# Nanobody variants against a Chryseobacterium DUF6759 protein

Target, a DUF6759 domain-containing protein from Chryseobacterium (possibly one domain of it): MNPAAQTEREYQALIKTYKPETTDVLNSLLNDSSNSPNVSVSVENKSNCNMVLTISGNNYFKKIPIAANKTGSAMVPKNQNYNLSGMLCNSVYQKTKYIAGSFSIKLSN

Starting nanobody (VHH): QVQLQESGGGLVQPGGSLRLSCAASGTISSFSYLGWYRQAPGKERELVASIGSFGLTFYAESVEGRFTISRDNVKNTLYLQMNSLKPEDTAMYYCRDMDSNSWGQGTQVTVSS

The predicted pose of the binder on its target:
């Protein structure tokens, strides 16, 4: 099974139970929550394929299904390193990022 | 539910090597991220290395270049090759199926002269 097809299978399985964190992310961005232990991460999928973004760290693991041409978001504990990974259609995306504040990226292939 | 069991820990001198194994019983999803974590006394458990979908690997900065994670899907086993060991690598090492949040019991690694 090629990577895009395998990713589509995982996406379809995850979307059945996934609960978006959109409200929590919006509240974090609109309020001065400097005492909050969590910050937002937003990832825009600028591709024509559905994707599954994996965010992993010492005390955090989450898979975020992100539809083609849409944005996925999550709240993560701040002040630690994260590995962000996934397939963007048939291209590998992987990045290690220390996240101390709200972080957003756009991914294109 | 996946059951995980680590082995291969022990006592080694600084600069030595160990290979940890994690045998899984039950089915591991082809999408699963598998990881090695460690916890030293008085410290929080930390992610040391992970291997995920399509063989993507991640390493904590403190072990990059010294440790190598791998998986054998035929044997249903996760490995951690640990080279150039330092006293600060001393910890209980745990394997985890990160997707199912299943943990092994741990294996002790002690690096001491």
């Amino acid at each position: 099974m090629n990577p895009a097809a395998q990713t589509e299978r995982e996406y379809q399985a995850l979307i059945k139970t996934y609960k978006p964190e959109t409200t929590d992310v919006l509240n974090s961005l609109l309020n001065d929550s400097s005492n909050s232990p969590n910050v937002s991460v937003s990832v825009e999928n600028k591709s024509n394929c559905n994707m599954v973004l994996t965010i992993s760290g010492n005390n955090y693991f989450k898979k975020i299904p992100i539809a083609a041409n849409k944005t996925g978001s999550a709240m993560v504990p701040k002040n630690q390193n994260y590995n962000l990974s996934g397939m963007l259609c048939n291209s590998v995306y992987q990045k290690t990022k220390y996240i101390a504040g709200s972080f957003s990226i756009k991914l294109s292939n | 539910q996946v059951q995980l069991q680590e082995s291969g820990g022990g006592l080694v001198q600084p600069g030595g090597s160990l290979r940890l194994s994690c045998a899984a019983s039950g089915t591991i999803s082809s999408f699963s991220y598998l990881g090695w974590y460690r916890q030293a006394p008085g410290k929080e458990r930390e992610l040391v290395a992970s291997i995920g979908s399509f063989g993507l690997t991640f390493y904590a900065e403190s072990v990059e270049g010294r440790f190598t994670i791998s998986r054998d899907n035929v044997k249903n086993t996760l490995y951690l090759q640990m080279n150039s060991l330092k006293p600060e690598d001393t910890a209980m090492y745990y394997c985890r199926d990160m997707d199912s949040n299943s943990w092994g019991q741990g294996t002790q690694v002690t690096v001491s002269s």

The site combined a target helix (Pro3, Gln6, Arg9, Glu10) with strands carrying Phe61, Lys63, Ser85, Val92 and Gln94. The nanobody's CDR1 reached the helix and Phe61 and Lys63, CDR2 spanned the helix and the strands around Val92, and CDR3 met Phe61 and Lys63. Residues are numbered sequentially along each chain, not by an antibody scheme.

All structures were computer models, and all effects on binding were predicted from them rather than measured.

## 1. Ser53Arg, Phe58Asn and Met98Phe

Together, Ser53Arg, Phe58Asn and Met98Phe made predicted binding much weaker than in the starting design. Binder Ser53 had grazed target Glu10, Phe58 had rested on target Asn83 and Thr96, and Met98 on target Phe61. The mutant could not be placed reliably, leaving the cause unresolved.

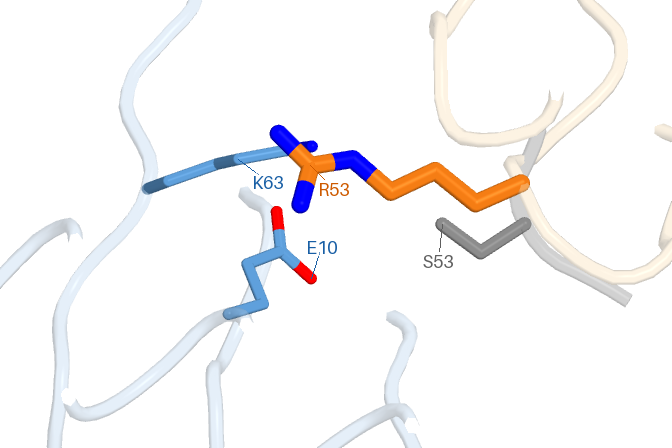
Ser53Arg, overlaid on the earlier pose near Glu10 and Lys63, with the old side chain gray, the new one orange and target residues blue. Only one of the repeated predictions is pictured each time, with dashes for its possible hydrogen bonds; only those that persist from model to model count as bonds in the text.

## 2. Met98Leu

Met98Leu alone was computed to be strongly unfavorable. Leucine in CDR3 still lay against target Phe61, so the contacts did not explain the loss. Methionine's flexible, unbranched chain may have fitted the ring better.

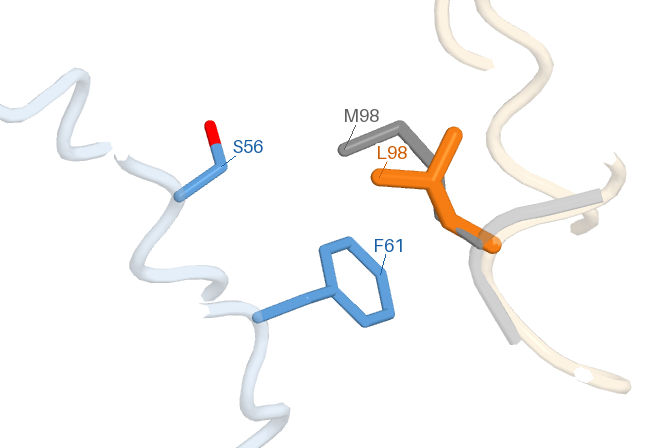
Met98Leu beside target Ser56 and Phe61.

## 3. Met98Phe, Ser100Tyr and Asn101Asp

With Met98Phe, Ser100Tyr and Asn101Asp in CDR3, predicted binding was far weaker. Binder Phe98 still met target Phe61, while positions 100 and 101 made no lasting contact before or after. However, binder Tyr33 lost its contact with target Lys63 and hydrogen bond to Ser85, and binder Asp99 left Phe61, suggesting that the changes displaced neighboring side chains.

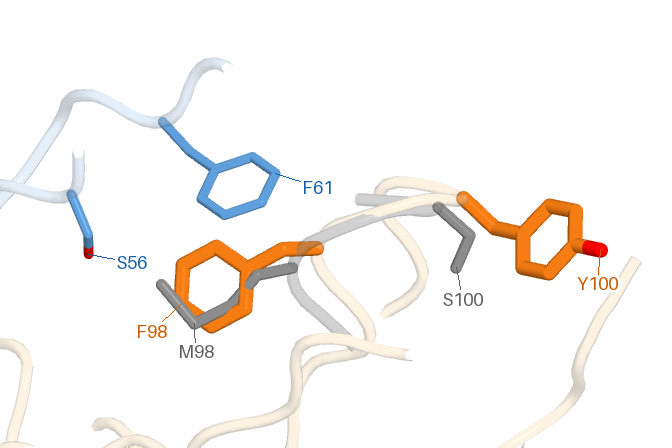
Met98Phe and Ser100Tyr with target Ser56 and Phe61.

## 4. Asp99Phe

Asp99Phe was computed to be highly unfavorable. Binder Asp99 had lain against target Phe61 and formed a salt bridge with Lys63, despite the like charge of nearby Glu10. No dependable pose emerged, but phenylalanine cannot form that bridge, a plausible reason for the loss.

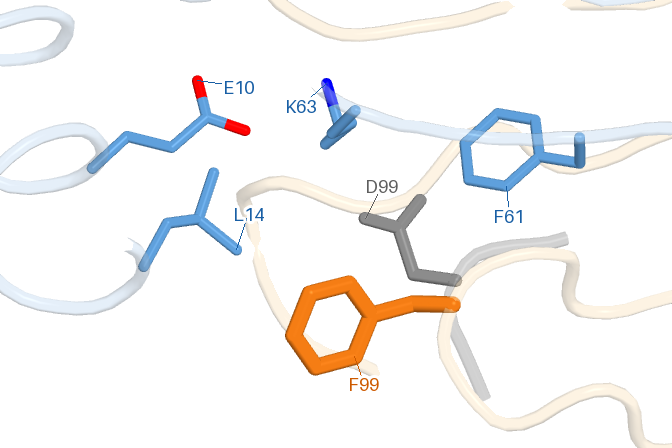
Asp99Phe among target Glu10, Leu14, Phe61 and Lys63.

## 5. Ser30Gly, Met98His and Asp99Glu

Predicted binding was much weaker after Ser30Gly, Met98His and Asp99Glu. Binder position 30 still brushed target Gln6, and His98 met Phe61. The longer Glu99 kept the salt bridge but no longer nestled against Phe61 or Lys63.

Binder Phe54 gained target Thr7, but binder Phe31 lost Gln6, and Tyr33 lost Lys63 and its Ser85 hydrogen bond. Keeping the charge pair was not enough in this combination.

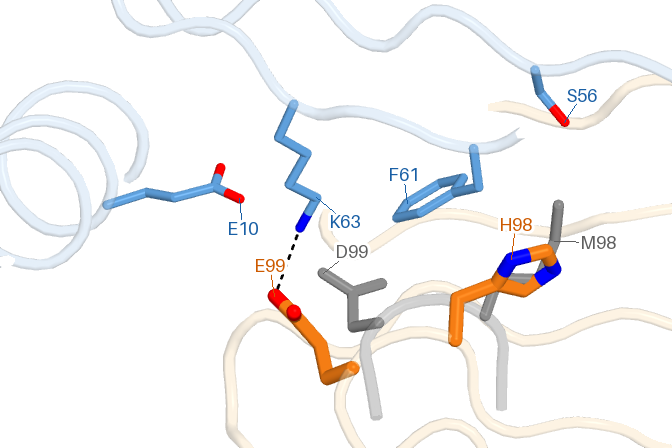
Asp99Glu and Met98His with target Glu10, Ser56, Phe61 and Lys63.

## 6. Phe31Met

Phe31Met in CDR1 was computed to be favorable, and this mutant became the best design so far. Methionine kept the contacts with target Gln6 and Glu10 and the backbone hydrogen bond to Lys63, giving up Arg9. It reached nothing new, so the gain may have reflected a slimmer, flexible chain settling more easily against the helix.

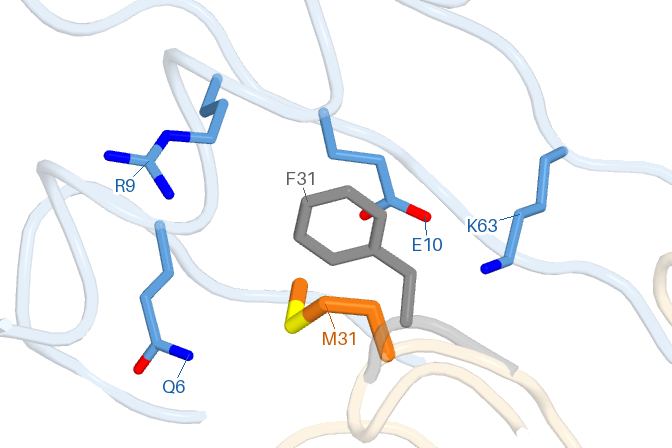
Phe31Met beside target Gln6, Arg9, Glu10 and Lys63.

## 7. Asp99Leu

Asp99Leu left predicted binding far weaker than in the Met31 design. Leucine touched target Phe61 but could not pair with Lys63. Binder Met31 also lost target Gln6, Tyr33 lost Lys63, and Leu56 lost Gln94, which it had reached in the Met31 design. Escaping Glu10's like charge apparently did not repay losing the salt bridge.

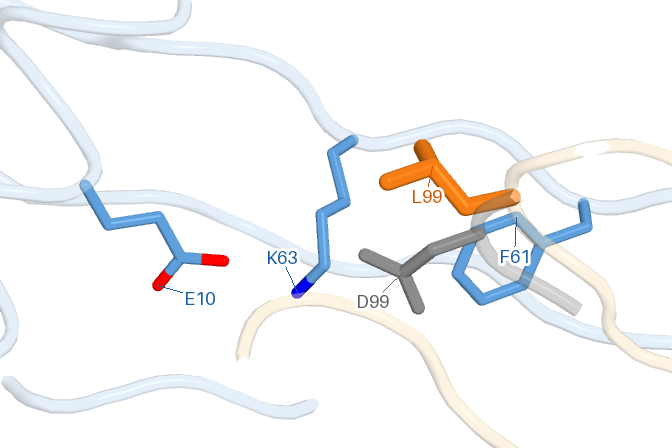
Asp99Leu near target Glu10, Phe61 and Lys63.

## 8. Ser32Phe, Tyr33Phe and Phe58Leu

The combination of Ser32Phe, Tyr33Phe and Phe58Leu was computed to be very unfavorable. Binder Ser32 had skimmed target Lys63, Tyr33 had covered Thr54, Phe61 and Lys63, and Phe58 had leaned on Asn83. Phe33 lacked the hydroxyl for hydrogen bonding to target Ser85, but with an uncertain pose and several changes, that was only one possible cause.

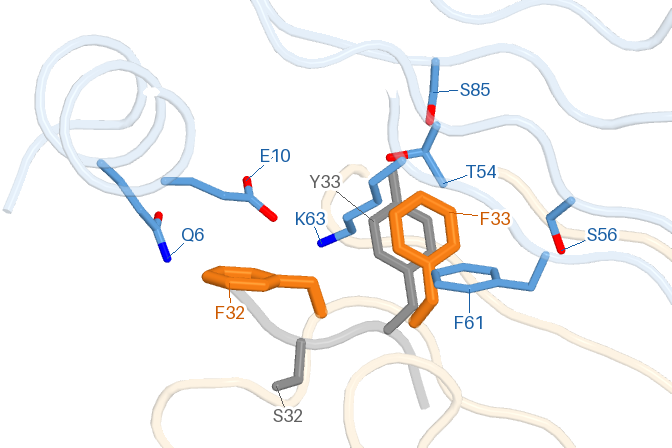
Tyr33Phe and Ser32Phe with target Thr54, Phe61, Lys63 and Ser85.

## 9. Met31Trp

Predicted binding was weaker with Met31Trp. Tryptophan kept target Glu10 and the backbone hydrogen bond to Lys63, but traded Gln6 for Arg9. Both aromatic residues tried here reached Arg9 and fared worse than methionine, suggesting that a bulky ring suited this helix surface less well.

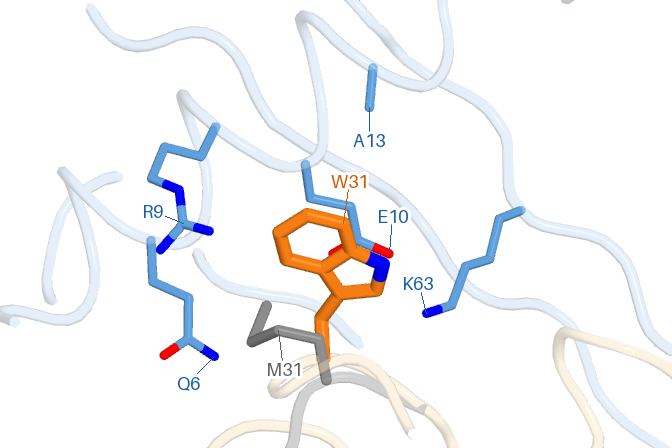
Met31Trp beside target Gln6, Arg9, Glu10, Ala13 and Lys63.

## 10. Asp99Ser

Asp99Ser was computed to be strongly unfavorable, and its position on the target was uncertain. Serine is small and polar but has no charge to offer target Lys63. Alongside the phenylalanine and leucine results, this suggested that the binder needed the carboxylate, beyond mere polarity.

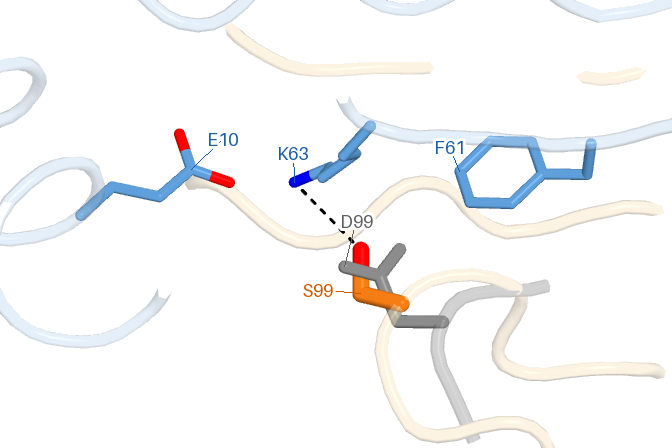
Asp99Ser near target Glu10, Phe61 and Lys63.

## 11. Ser32Gly, Phe58Leu and Arg96His

Ser32Gly, Phe58Leu and Arg96His together gave much weaker predicted binding. Binder Ser32 and Arg96 had only grazed target Lys63 and Phe61, respectively, while Phe58 had rested on Asn83. No trustworthy complex was obtained. Losing the ring at 58 or altering loop shape could have contributed.

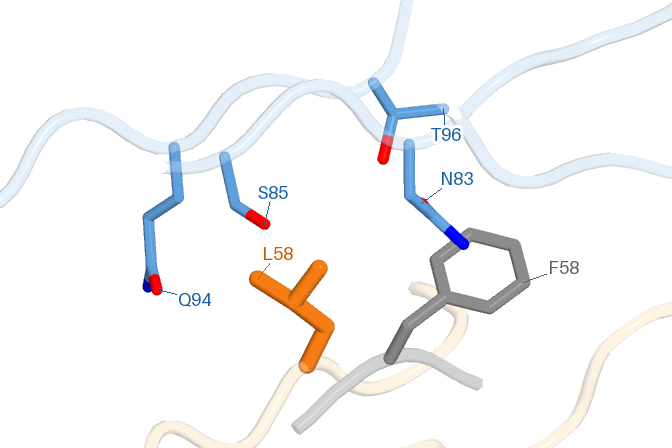
Phe58Leu with target Asn83, Ser85, Gln94 and Thr96.

## 12. Tyr33Asn, Leu56Arg and Phe58Tyr

The mutant carrying Tyr33Asn, Leu56Arg and Phe58Tyr was computed to be highly unfavorable. The smaller binder Asn33 retained only target Phe61, losing Thr54, Lys63 and the Ser85 hydrogen bond. Binder Arg56 kept Val92 but lost Gln94, while Tyr58 stayed on Asn83.

Binder Met31 also lost its backbone hydrogen bond to Lys63, and Asp99 no longer lay snugly against Phe61 or Lys63. The center of the interface appeared to have loosened, though no change was isolated.

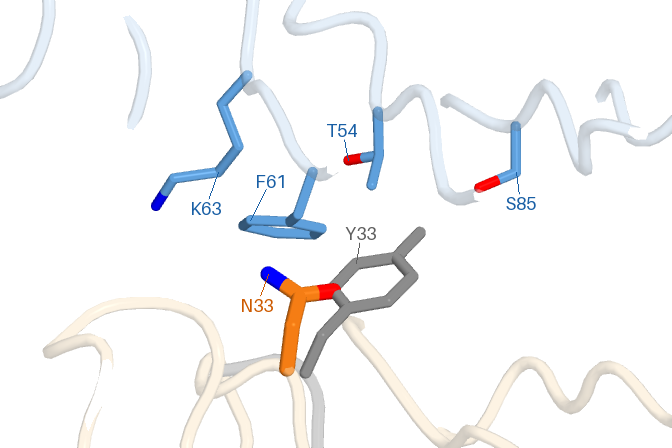
Tyr33Asn among target Thr54, Phe61, Lys63 and Ser85.

## 13. Tyr33Phe, Phe54Thr and Phe58Pro

Predicted binding became far weaker with Tyr33Phe, Phe54Thr and Phe58Pro, and no credible pose was found. The changes removed the binder hydroxyl facing target Ser85, the ring against Pro3, Gln6 and Met87, and the ring against Asn83. Any of these losses could have mattered, as could proline's constraint on the backbone.

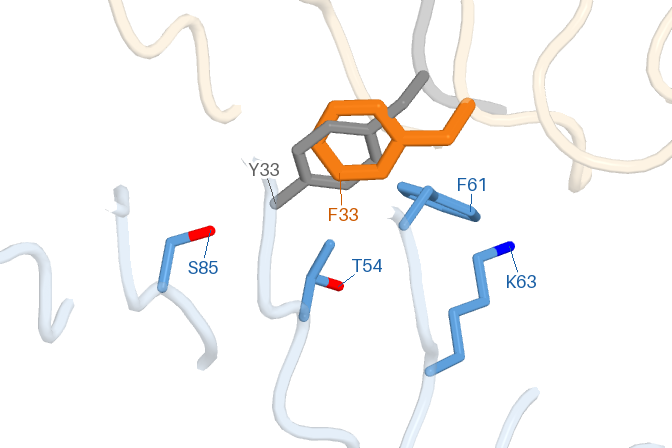
Tyr33Phe beside target Thr54, Phe61, Lys63 and Ser85.

## 14. Leu56Ile, Phe58Asn and Met98Phe

Combining Leu56Ile, Phe58Asn and Met98Phe was computed to be very unfavorable. Binder Ile56 added target Ser85 to its contacts with Val92 and Gln94, but Asn58 only skimmed Asn83 and Gln94. Binder Phe98 stayed on Phe61, while Asp99 lost its close fit against Phe61 and Lys63. Asp99 had also left Phe61 in mutant 3, hinting that a ring at 98 crowded it.

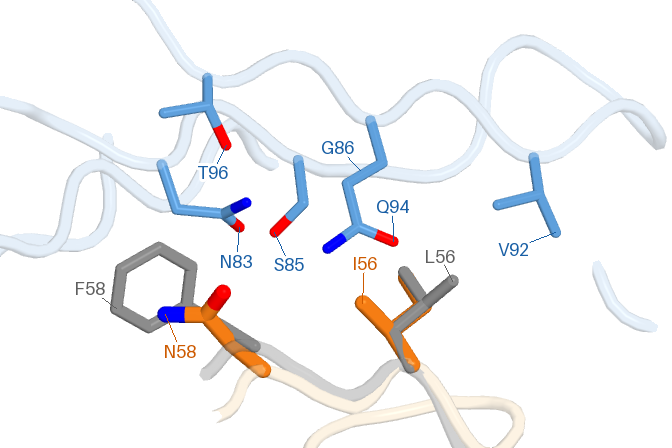
Leu56Ile and Phe58Asn with target Asn83, Ser85, Val92 and Gln94.

## 15. Ser32Thr, Leu56Ile and Phe58Tyr

With Ser32Thr, Leu56Ile and Phe58Tyr, predicted binding was stronger, and all three joined Met31 in the best design so far. Binder Thr32 gave up serine's slight touch on target Lys63, and Tyr58 kept a ring on Asn83. Binder Ile56 held Val92 and Gln94 and added Ser85 and Gly86.

Isoleucine's branching near the backbone may have fitted these strands more closely. None could be credited alone, however, and both Ile56 and Tyr58 had appeared in much poorer mutants.

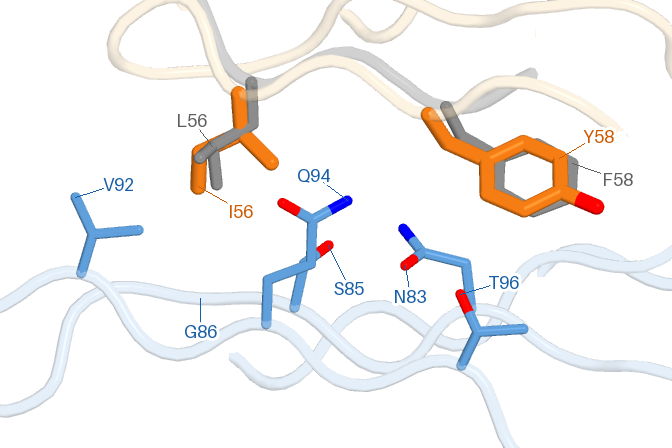
Leu56Ile and Phe58Tyr with target Asn83, Ser85, Gly86, Val92 and Gln94.

## 16. Ser30His, Tyr33Asp and Phe54Leu

Ser30His, Tyr33Asp and Phe54Leu were computed to be unfavorable relative to mutant 15. Binder His30 still brushed target Gln6, and Leu54 kept Pro3, Gln6 and Met87. Binder Asp33 retained Phe61 and Lys63 and formed a salt bridge with the lysine, but lost Thr54 and the Ser85 hydrogen bond and sat near negatively charged Glu10.

Binder Met31 gained Arg9, while Ile56 lost Gly86. The new bridge may explain why the loss was smaller than in other mutants replacing Tyr33.

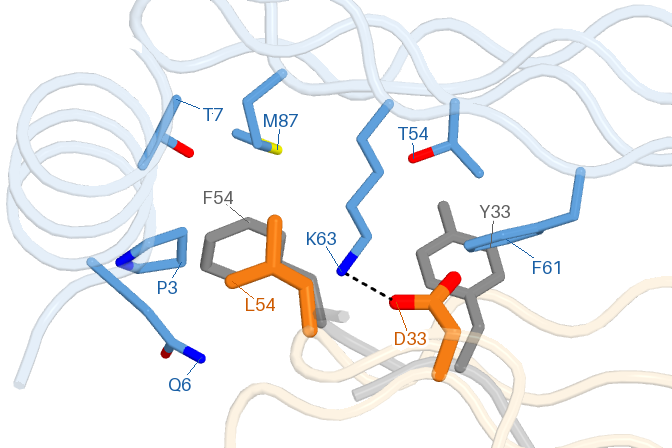
Tyr33Asp and Phe54Leu with target Pro3, Gln6, Thr54, Phe61, Lys63 and Met87.

## 17. Phe54Arg, Tyr58Leu and Asp99Met

After Phe54Arg, Tyr58Leu and Asp99Met, predicted binding was much weaker and the pose unreliable. The changes put a charge where the binder had met target Pro3, Gln6 and Met87, removed the ring on Asn83, and removed Lys63's acidic partner. Earlier single changes at 99 made that last loss a likely contributor.

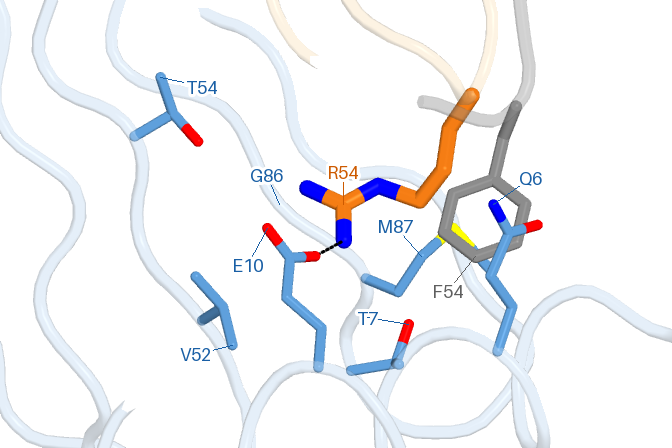
Phe54Arg near target Gln6, Thr7, Glu10 and Met87.

## What the predictions favor

Mutant 15 was the best overall, carrying Phe31Met, Ser32Thr, Leu56Ile and Phe58Tyr. Its interface was modelled with confidence, and its predicted binding was far stronger than the starting design's.

Final nanobody: QVQLQESGGGLVQPGGSLRLSCAASGTISSMTYLGWYRQAPGKERELVASIGSFGITYYAESVEGRFTISRDNVKNTLYLQMNSLKPEDTAMYYCRDMDSNSWGQGTQVTVSS

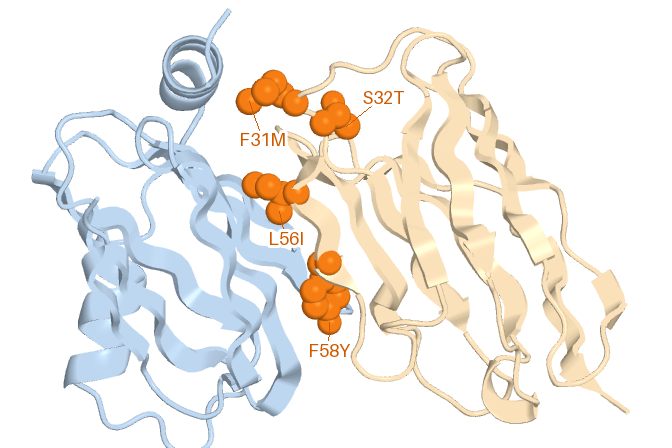
The final complex, with the target pale blue, the binder pale orange and side chains that differ from the start as orange spheres.

Around target Phe61 and Lys63, the predictions favored binder Asp99 for its salt bridge, flexible Met98 against the ring, and Tyr33 for broad contact and its hydrogen bond to Ser85. Single changes supported Asp99 and Met98, whereas Tyr33 was only replaced in combinations.

Against the target helix, they favored methionine over aromatics at binder position 31, with hydrophobic Phe54 retained beside Pro3, Gln6 and Met87. On the strands, the best combination placed binder Ile56 over Ser85, Gly86, Val92 and Gln94, and an aromatic at 58 on Asn83. Backbone hydrogen bonds joined binder Met31 to target Lys63, Thr57 to Gln94, and framework Leu47 to Asn58, though the latter two positions were never varied.

The predictions argued most clearly against neutral residues at binder position 99, leucine at 98 and tryptophan at 31. More tentatively, they discouraged rings at 98, replacing Tyr33, arginine at 54 or 56, and losing the ring at 58.